# Reading a minibinder's interface with peroxynitrite isomerase 2

A lone glutamate stands out on one face of peroxynitrite isomerase 2 from Mycobacterium ulcerans. It sits beside a lysine, in a site made mostly of loops rich in proline, threonine and aliphatic side chains.

Target sequence: MPADLHPDLDALAPLLGTWAGQGAGEYPTIEPFEYLEEVVFSHVGKPFLVYAQKTRAVADGTPLHAETGYLRVPKPGQVELVLAHPSGITEIEVGTYSASGGVIEMEMVTTAIGMTPTAKEVTALSRSFRMVGDELSYRLRMGAVGLPLQHHLGARLRRKS

Starting minibinder, 94 residues: GNKTYYSFDKDGNVLKLIYNEDGKFISKKKVSFDTAIKELAEKMDVSPDEVLKQIKEFKKAGVGKTEYKNSSGKILAIHKLDLDGGGYVINVIN

Here is the predicted structure of the unmutated complex.
Amino acid sequence: MPADLHPDLDALAPLLGTWAGQGAGEYPTIEPFEYLEEVVFSHVGKPFLVYAQKTRAVADGTPLHAETGYLRVPKPGQVELVLAHPSGITEIEVGTYSASGGVIEMEMVTTAIGMTPTAKEVTALSRSFRMVGDELSYRLRMGAVGLPLQHHLGARLRRKS
Amino acid sequence: GNKTYYSFDKDGNVLKLIYNEDGKFISKKKVSFDTAIKELAEKMDVSPDEVLKQIKEFKKAGVGKTEYKNSSGKILAIHKLDLDGGGYVINVIN
């Protein structure tokens, strides 16, 4: 039997499921690129969502990047994101959400980043999400390689389940 | 002062990036590898061969960043791995 959704997650329940689509990335030090993305939000009946993300090359489906972790709801209107990246990075983001009129918006920014000694340096991340109906979009800003926080990734995803 | 970054890709192509003290973007310009090495050497007050040695040592170390200091311990430059494989960024401390 699947667990019942924790009541603290009621406003974010529309995020649950699988989302897929295409994104694009850029940064001053690299050539622009495009990718395919899948995001899964799930739950276990506690006041957090389980978040998983993976990307693949458009041309041949070769895996590129992944993220996994938790989106916590400590109070109404507040979110905390705890993520691990295979690139050698962990991050904690803190922010807010609103859920009204069939629209969910979330905005968050890092308060802490952990890095392995061989990881490419990331000093800040900021994410915005917008969900309307069957569309989930996001933008990610990144401070990395010594450069200041600026746009890095954006994607538009459609609900698959 | 402005913050200057030299972004090297795996093929030796170089971008020179300049930001102001407040983190606002100023310019992005392609430069030749040799020009970048000469400019780094001048800014760090070392020979071009020393800059090349530092790059070789950074790549061999396999770490995400390395700070290069003068004899008094002042950081002159920081080498960092770039997002693309084989690429790296050197920012000069002024």
């Amino acid at each position: 039997m699947p667990a019942d959704l924790h009541p603290d997650l009621d406003a974010l329940a529309p995020l649950l499921g699988t989302w897929a689509g295409q994104g694009a990335g850029e940064y001053p030090t690299i050539e622009p690129f495009e990718y395919l993305e899948e995001v899964v939000f799930s739950h276990v009946g506690k006041p957090f969502l389980v978040y998983a993300q993976k990307t693949r090359a458009v041309a041949d489906g070769t895996p590129l990047h992944a993220e996994t972790g938790y989106l916590r709801v400590p109070k109404p209107g507040q979110v905390e994101l705890v993520l691990a990246h295979p690139s050698g990075i962990t991050e904690i983001e803190v922010g807010t959400y609103s859920a009204s009129g069939g629209v969910i918006e979330m905005e968050m920014v890092t308060t802490a980043i952990g890095m392995t000694p061989t990881a490419k340096e990331v000093t800040a991340l900021s994410r915005s999400f917008r969900m309307v109906g069957d569309e989930l979009s996001y933008r990610l800003r990144m401070g990395a390689v010594g450069l200041p926080l600026q746009h890095h990734l954006g994607a538009r995803l459609r609900r698959k389940s | 002062g402005n913050k200057t970054y030299y972004s090297f890709d795996k093929d030796g192509n170089v971008l020179k990036l300049i930001y102001n003290e407040d983190g606002k973007f100023i310019s992005k310009k392609k430069v030749s590898f040799d020009t970048a090495i000469k400019e780094l050497a001048e800014k760090m007050d070392v020979s071009p061969d020393e800059v090349l040695k530092q790059i070789k040592e950074f790549k061999k170390a396999g770490v995400g960043k390395t700070e290069y200091k003068n004899s008094s311990g002042k950081i002159l430059a920081i080498h960092k791995l770039d997002l693309d494989g084989g690429g790296y960024v050197i920012n000069v401390i002024n």

All structures and outcomes here came from computation, not measurement.

In the starting model, that glutamate, Glu121, formed salt bridges with binder Lys65 and Lys80. Binder Tyr5, Leu17 and Tyr19 gathered around target Leu147, while the binder loop spanning residues 81 to 84 reached target Thr29, Ile30 and Lys120. Each trial was compared with the parent sequence, meaning the best design up to that point.

## 1. Leu83 to glycine

Glycine in place of binder Leu83 gave a large predicted gain and was carried forward. This loop leucine had touched target Tyr27, Ile30, Met142 and Val145, and its backbone had hydrogen-bonded to Lys120. Glycine made no lasting contact.

Elsewhere, binder Ser7 left target Thr29 and binder Lys80 left Glu121, while binder His79 gained a hydrogen bond to Glu121 and contact with Val145. A more flexible loop may have allowed this rearrangement, so that the benefit arose away from the mutation itself.

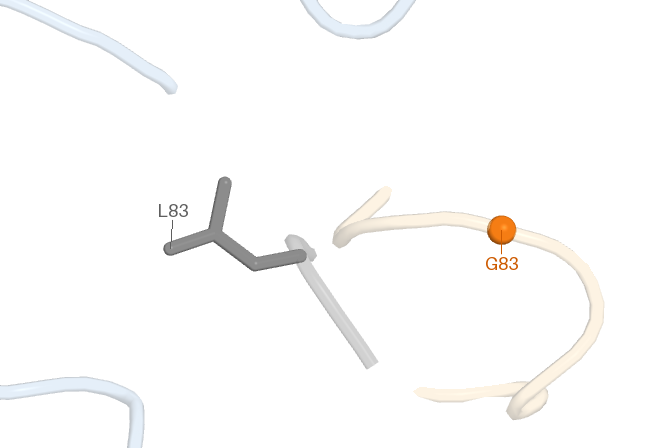
Glycine in place of Leu83, with the old binder laid onto the new pose, the old side chain gray and the new residue orange; target residues, blue in close-ups, are too distant to be drawn. Each close-up shows one of several predicted models, with close polar atoms joined by dashes; the description keeps to bonds found in a majority of the models.

## 2. Gly23 to tyrosine

With tyrosine in place of binder Gly23, predicted affinity decreased, and the parent sequence stayed. The loop glycine had only grazed target Pro148, whereas the ring rested against it. That added contact did not explain the loss, though the loop may have accommodated a bulky ring poorly.

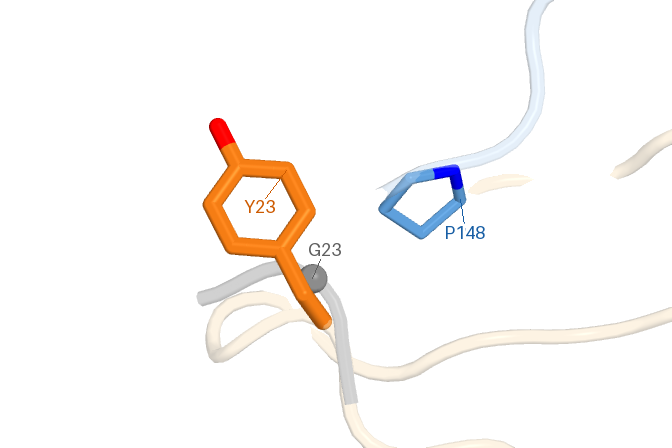
Tyrosine in place of Gly23, with target Pro148.

## 3. Tyr19 to leucine and His79 to glutamine

A binder with leucine in place of Tyr19 and glutamine in place of His79 ranked far worse and was set aside. On strand 2, leucine still reached target Leu147 but lost the tyrosine's contact with Pro148 and its hydrogen bond to Gln150. On strand 5, glutamine kept target Val145 but lost Glu121. Polar interactions disappeared at both positions, and this trial could not apportion the cost.

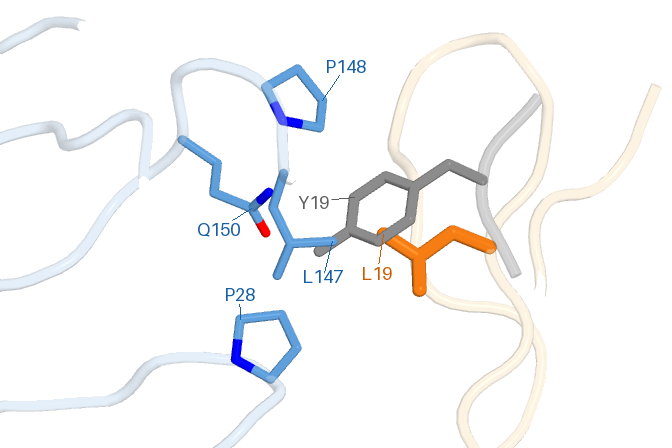
Leucine in place of Tyr19, with target Pro28, Leu147, Pro148 and Gln150.

## 4. Ile75 to threonine

Threonine in place of binder Ile75 left predicted affinity about the same and was not kept. Neither side chain at this strand 5 position engaged the target steadily, which probably made the change in polarity unimportant to the interface.

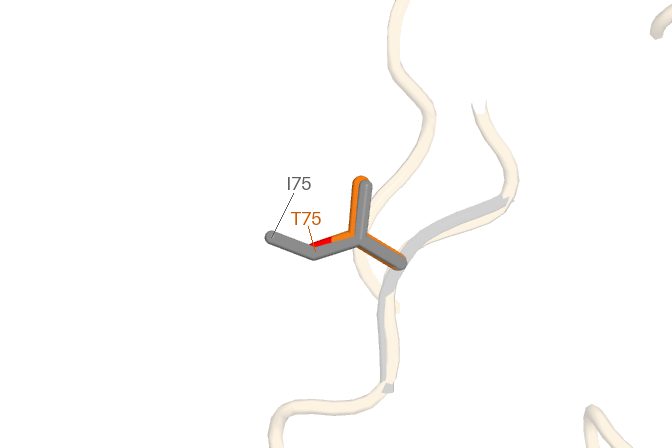
Threonine in place of Ile75, with no target residue near enough to draw.

## 5. Leu81 to aspartate

Predicted affinity increased with aspartate in place of binder Leu81, and this variant became the parent sequence. The loop leucine had leaned on target Thr29 and Val145. Aspartate stayed against Val145 and hydrogen-bonded to Thr29, whose hydroxyl plausibly suited a polar partner better. Binder Ser7 also returned to Thr29, although binder Asp82 lost a salt bridge with target Lys120.

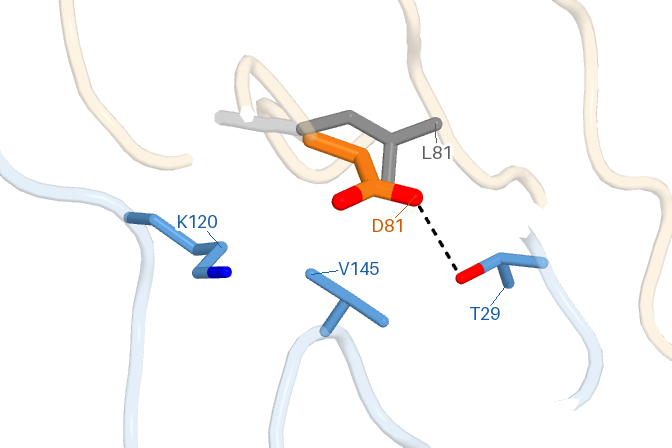
Aspartate in place of Leu81, with target Thr29, Lys120 and Val145.

## 6. Lys80 to tyrosine

Tyrosine in place of binder Lys80 brought a predicted loss and was dropped. From strand 5, the lysine had hydrogen-bonded to the backbone of target Thr118. The ring instead lay across target Glu121, Val145 and Gly146, and binder His79 lost its hold on Glu121 and Val145. The tyrosine appeared to compete with its neighbour for the same surface.

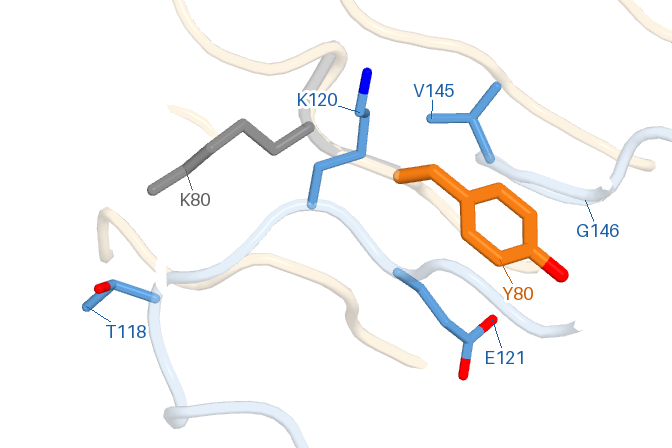
Tyrosine in place of Lys80, with target Thr118, Lys120, Glu121, Val145 and Gly146.

## 7. Phe25 to tyrosine

With tyrosine in place of binder Phe25, the ranking was essentially unchanged, and the parent sequence remained. This loop residue made fuller contact with target Pro28, as did binder Lys28, but the extra contact brought no evident advantage.

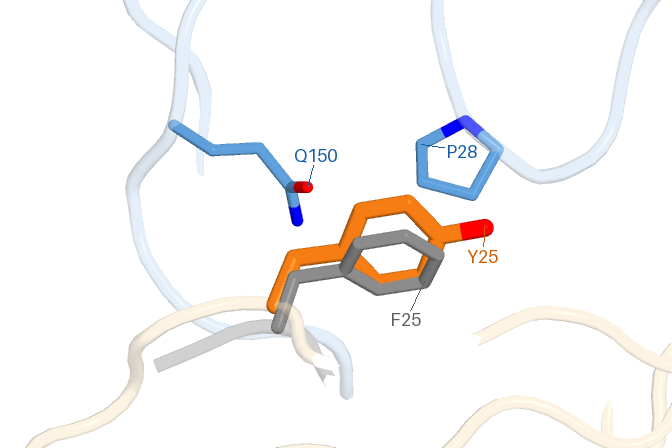
Tyrosine in place of Phe25, with target Pro28 and Gln150.

## 8. Lys80 to isoleucine and Asp81 to asparagine

Isoleucine in place of binder Lys80, together with asparagine in place of Asp81, ranked about level with the parent sequence, and neither was kept. Isoleucine exchanged the bond to target Thr118 for contact with Lys120. Asparagine left target Val145 but hydrogen-bonded to both the side chain and backbone of Thr29.

Binder Asp82 regained its salt bridge with Lys120, and binder Val89 met Thr29. Gains may have offset losses, and the contacts of binder His79 were undisturbed.

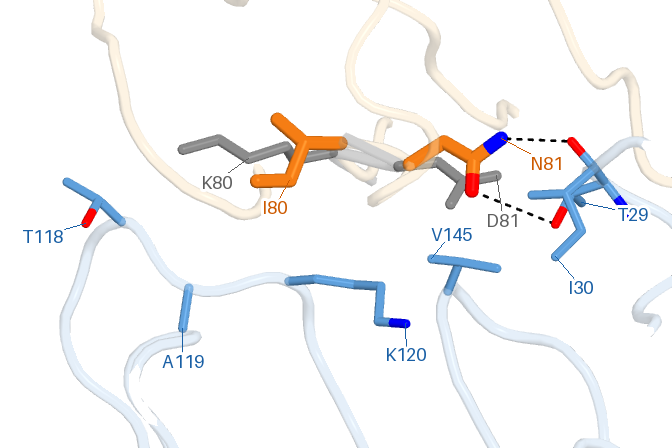
Isoleucine in place of Lys80 and asparagine in place of Asp81, with target residues including Thr29, Thr118, Lys120 and Val145.

## 9. Leu17 to phenylalanine

Predicted affinity was much lower with phenylalanine in place of binder Leu17, so leucine stayed. From strand 2, it had bridged target Pro28 and Leu147, which lie on different loops. The ring touched Pro28 and Thr29 instead, and binder Ser7 lost contact with Thr29. Both side chains are hydrophobic, so the difference probably lay in size and shape.

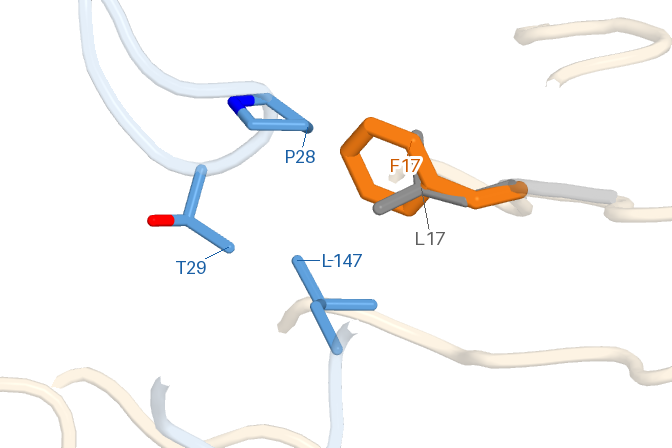
Phenylalanine in place of Leu17, with target Pro28, Thr29 and Leu147.

## 10. His79 to phenylalanine

Phenylalanine in place of binder His79 produced a large predicted loss and was discarded. Histidine had hydrogen-bonded to target Glu121 while resting against Val145. The variant could not be placed reliably on the target, so its contacts were unknown. A phenyl ring has no hydrogen-bonding nitrogen, which offered a plausible explanation.

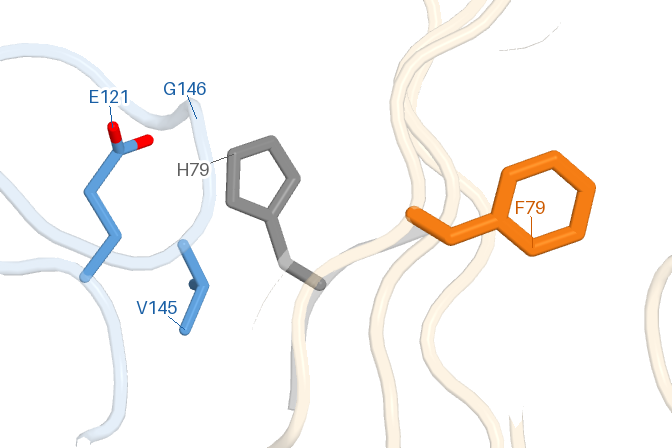
Phenylalanine in place of His79, laid onto the earlier design's pose, with target Glu121, Val145 and Gly146.

## 11. His79 to leucine

Leucine in place of binder His79 ranked far worse, and histidine was retained. Again the modelled complex was too uncertain to interpret. With both an aromatic and an aliphatic replacement faring badly, hydrophobic bulk alone seemed insufficient beside the carboxylate of target Glu121. The glutamine of trial 3 had also missed that bond despite being polar, hinting that geometry mattered too, although it came with a second mutation.

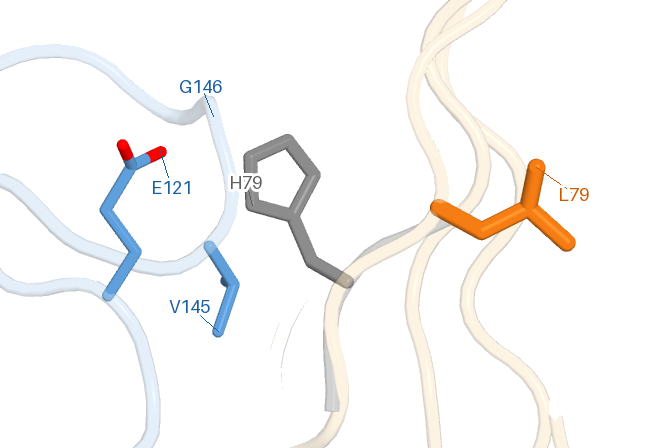
Leucine in place of His79, laid onto the earlier design's pose, with target Glu121, Val145 and Gly146.

## 12. Lys80 to glutamine

With glutamine in place of binder Lys80, predicted affinity decreased sharply, and the parent sequence stood. Glutamine gave up target Thr118, touched Val145, and hydrogen-bonded to Glu121 and the Gly146 backbone. As in trial 6, binder His79 lost Glu121 and Val145. Displacing the histidine was the likely cost, since the tolerated isoleucine variant had also lost Thr118 but left His79 engaged.

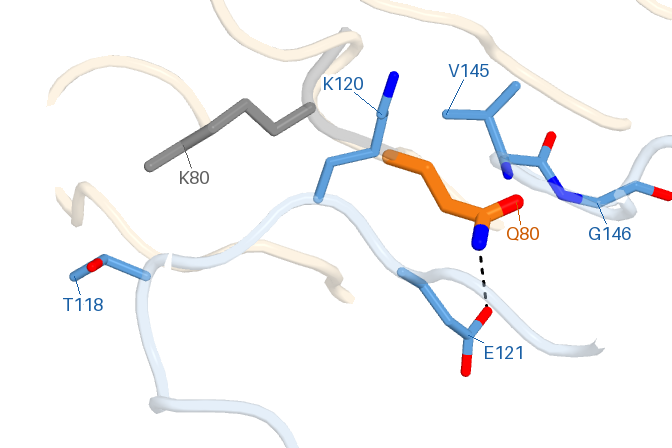
Glutamine in place of Lys80, with target Thr118, Lys120, Glu121, Val145 and Gly146.

## 13. Gly64 to lysine

Lysine in place of binder Gly64 led to a large predicted loss and was not adopted. The loop glycine had made a backbone-to-backbone hydrogen bond with target Pro117. Lysine bonded to the backbones of target Thr116, Pro117 and Ala119 and touched Thr118.

Farther away, binder Tyr5 lost its hydrogen bond to target Gly146, binder Tyr19 left Leu147, and binder Ser7 left Thr29. Despite new contacts from Tyr5 to target Pro148 and from binder His79 to Gly146, fitting in the long side chain may have shifted the binder unfavourably.

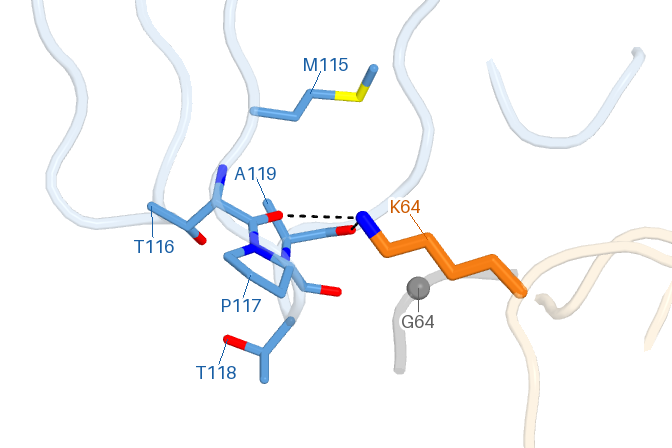
Lysine in place of Gly64, with target Met115 through Ala119.

## 14. Leu15 to methionine and Gly23 to aspartate

Methionine in place of binder Leu15 and aspartate in place of Gly23 together ranked better, and both entered the parent sequence. On strand 2, leucine had just brushed target Pro28, and methionine made no persistent contact. Aspartate settled against target Pro148, but so had the lower-ranking tyrosine of trial 2. That contact alone therefore did not explain the gain, and neither mutation could be credited separately.

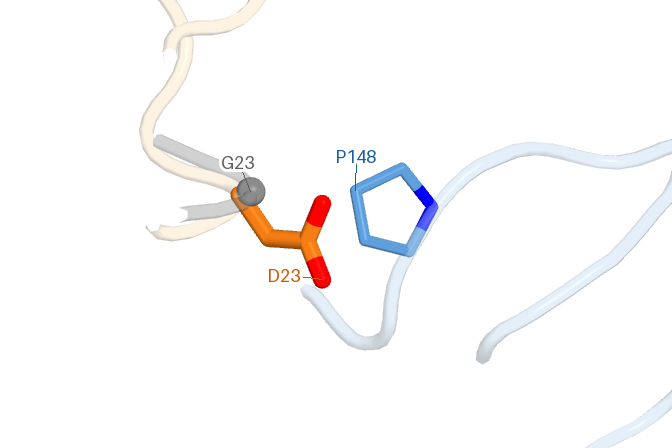
Aspartate in place of Gly23, with target Pro148.

## 15. Gly83 to leucine and Asp84 to valine

Leucine in place of binder Gly83, with valine in place of Asp84, made little difference to predicted affinity, and the pair was not carried forward. Leucine reached target Tyr27, Ile30 and His152, and valine met Thr29, where neither old residue had held a steady contact. Binder Asp82 also touched target Lys120.

Restoring leucine thus did not reverse the gain of trial 1. Its effect may have depended on its neighbours, since positions 81 and 84 now differed.

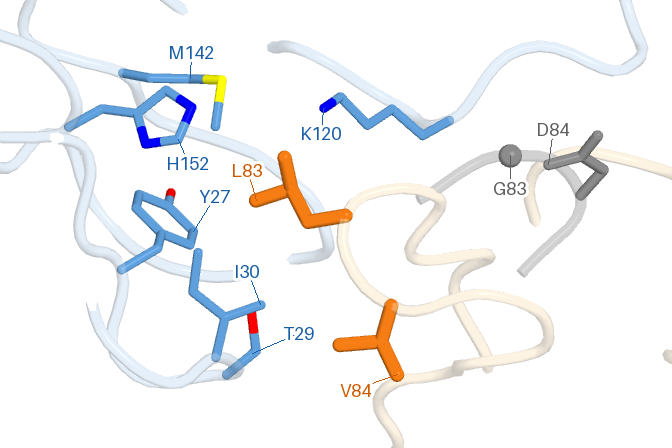
Leucine in place of Gly83 and valine in place of Asp84, with the old binder laid onto the new pose, beside target residues including Tyr27, Thr29, Ile30 and His152.

## 16. Tyr5 to glutamate

Predicted affinity was far lower with glutamate in place of binder Tyr5, and the mutation was rejected. The strand 1 tyrosine had covered target Gly146 and Leu147 and hydrogen-bonded to the Gly146 backbone. Glutamate retained only Leu147, while binder Lys80 gained contact with target Lys120. Losing the ring and its bond, and putting charge beside a hydrophobic residue, probably both contributed.

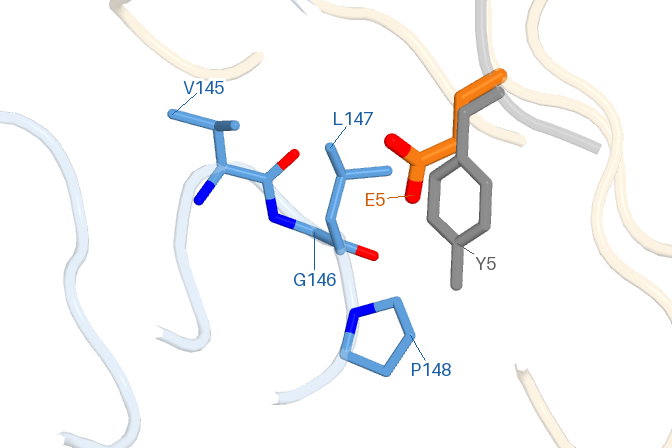
Glutamate in place of Tyr5, with target Val145 through Pro148.

## The resulting design

The best design was that of trial 14, which ranked far better than the start and had a confidently predicted interface. It carried methionine in place of Leu15, aspartate in place of both Gly23 and Leu81, and glycine in place of Leu83.

Final sequence: GNKTYYSFDKDGNVMKLIYNEDDKFISKKKVSFDTAIKELAEKMDVSPDEVLKQIKEFKKAGVGKTEYKNSSGKILAIHKDDGDGGGYVINVIN

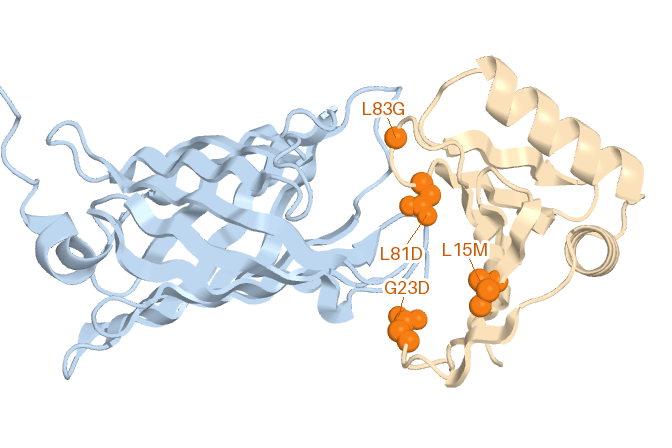
The whole final complex, with the target pale blue, the binder pale orange and side chains that differ from the start as orange spheres.

## What this target wants from a binder

The predictions favoured a closely fitted hydrophobic cluster around target Leu147: tyrosine at binder position 5 bonding to the Gly146 backbone, leucine at 17 bridging to Pro28, and probably tyrosine at 19 bonding to Gln150. At target Glu121 they favoured histidine at binder position 79, accompanied by a salt bridge from binder Lys65.

In the binder's loops, they favoured glycine at 64 against target Pro117 and a small hydrogen-bonding residue at 81 facing Thr29. Glycine at 83 helped in its original setting, while Met15 and Asp23 were supported only as a pair.

The predictions argued against nonpolar replacements at binder position 79, aromatic rings at 17 or 23, lysine at 64 and glutamate at 5. They also disfavoured side chains at 80 that made new contacts at the expense of His79.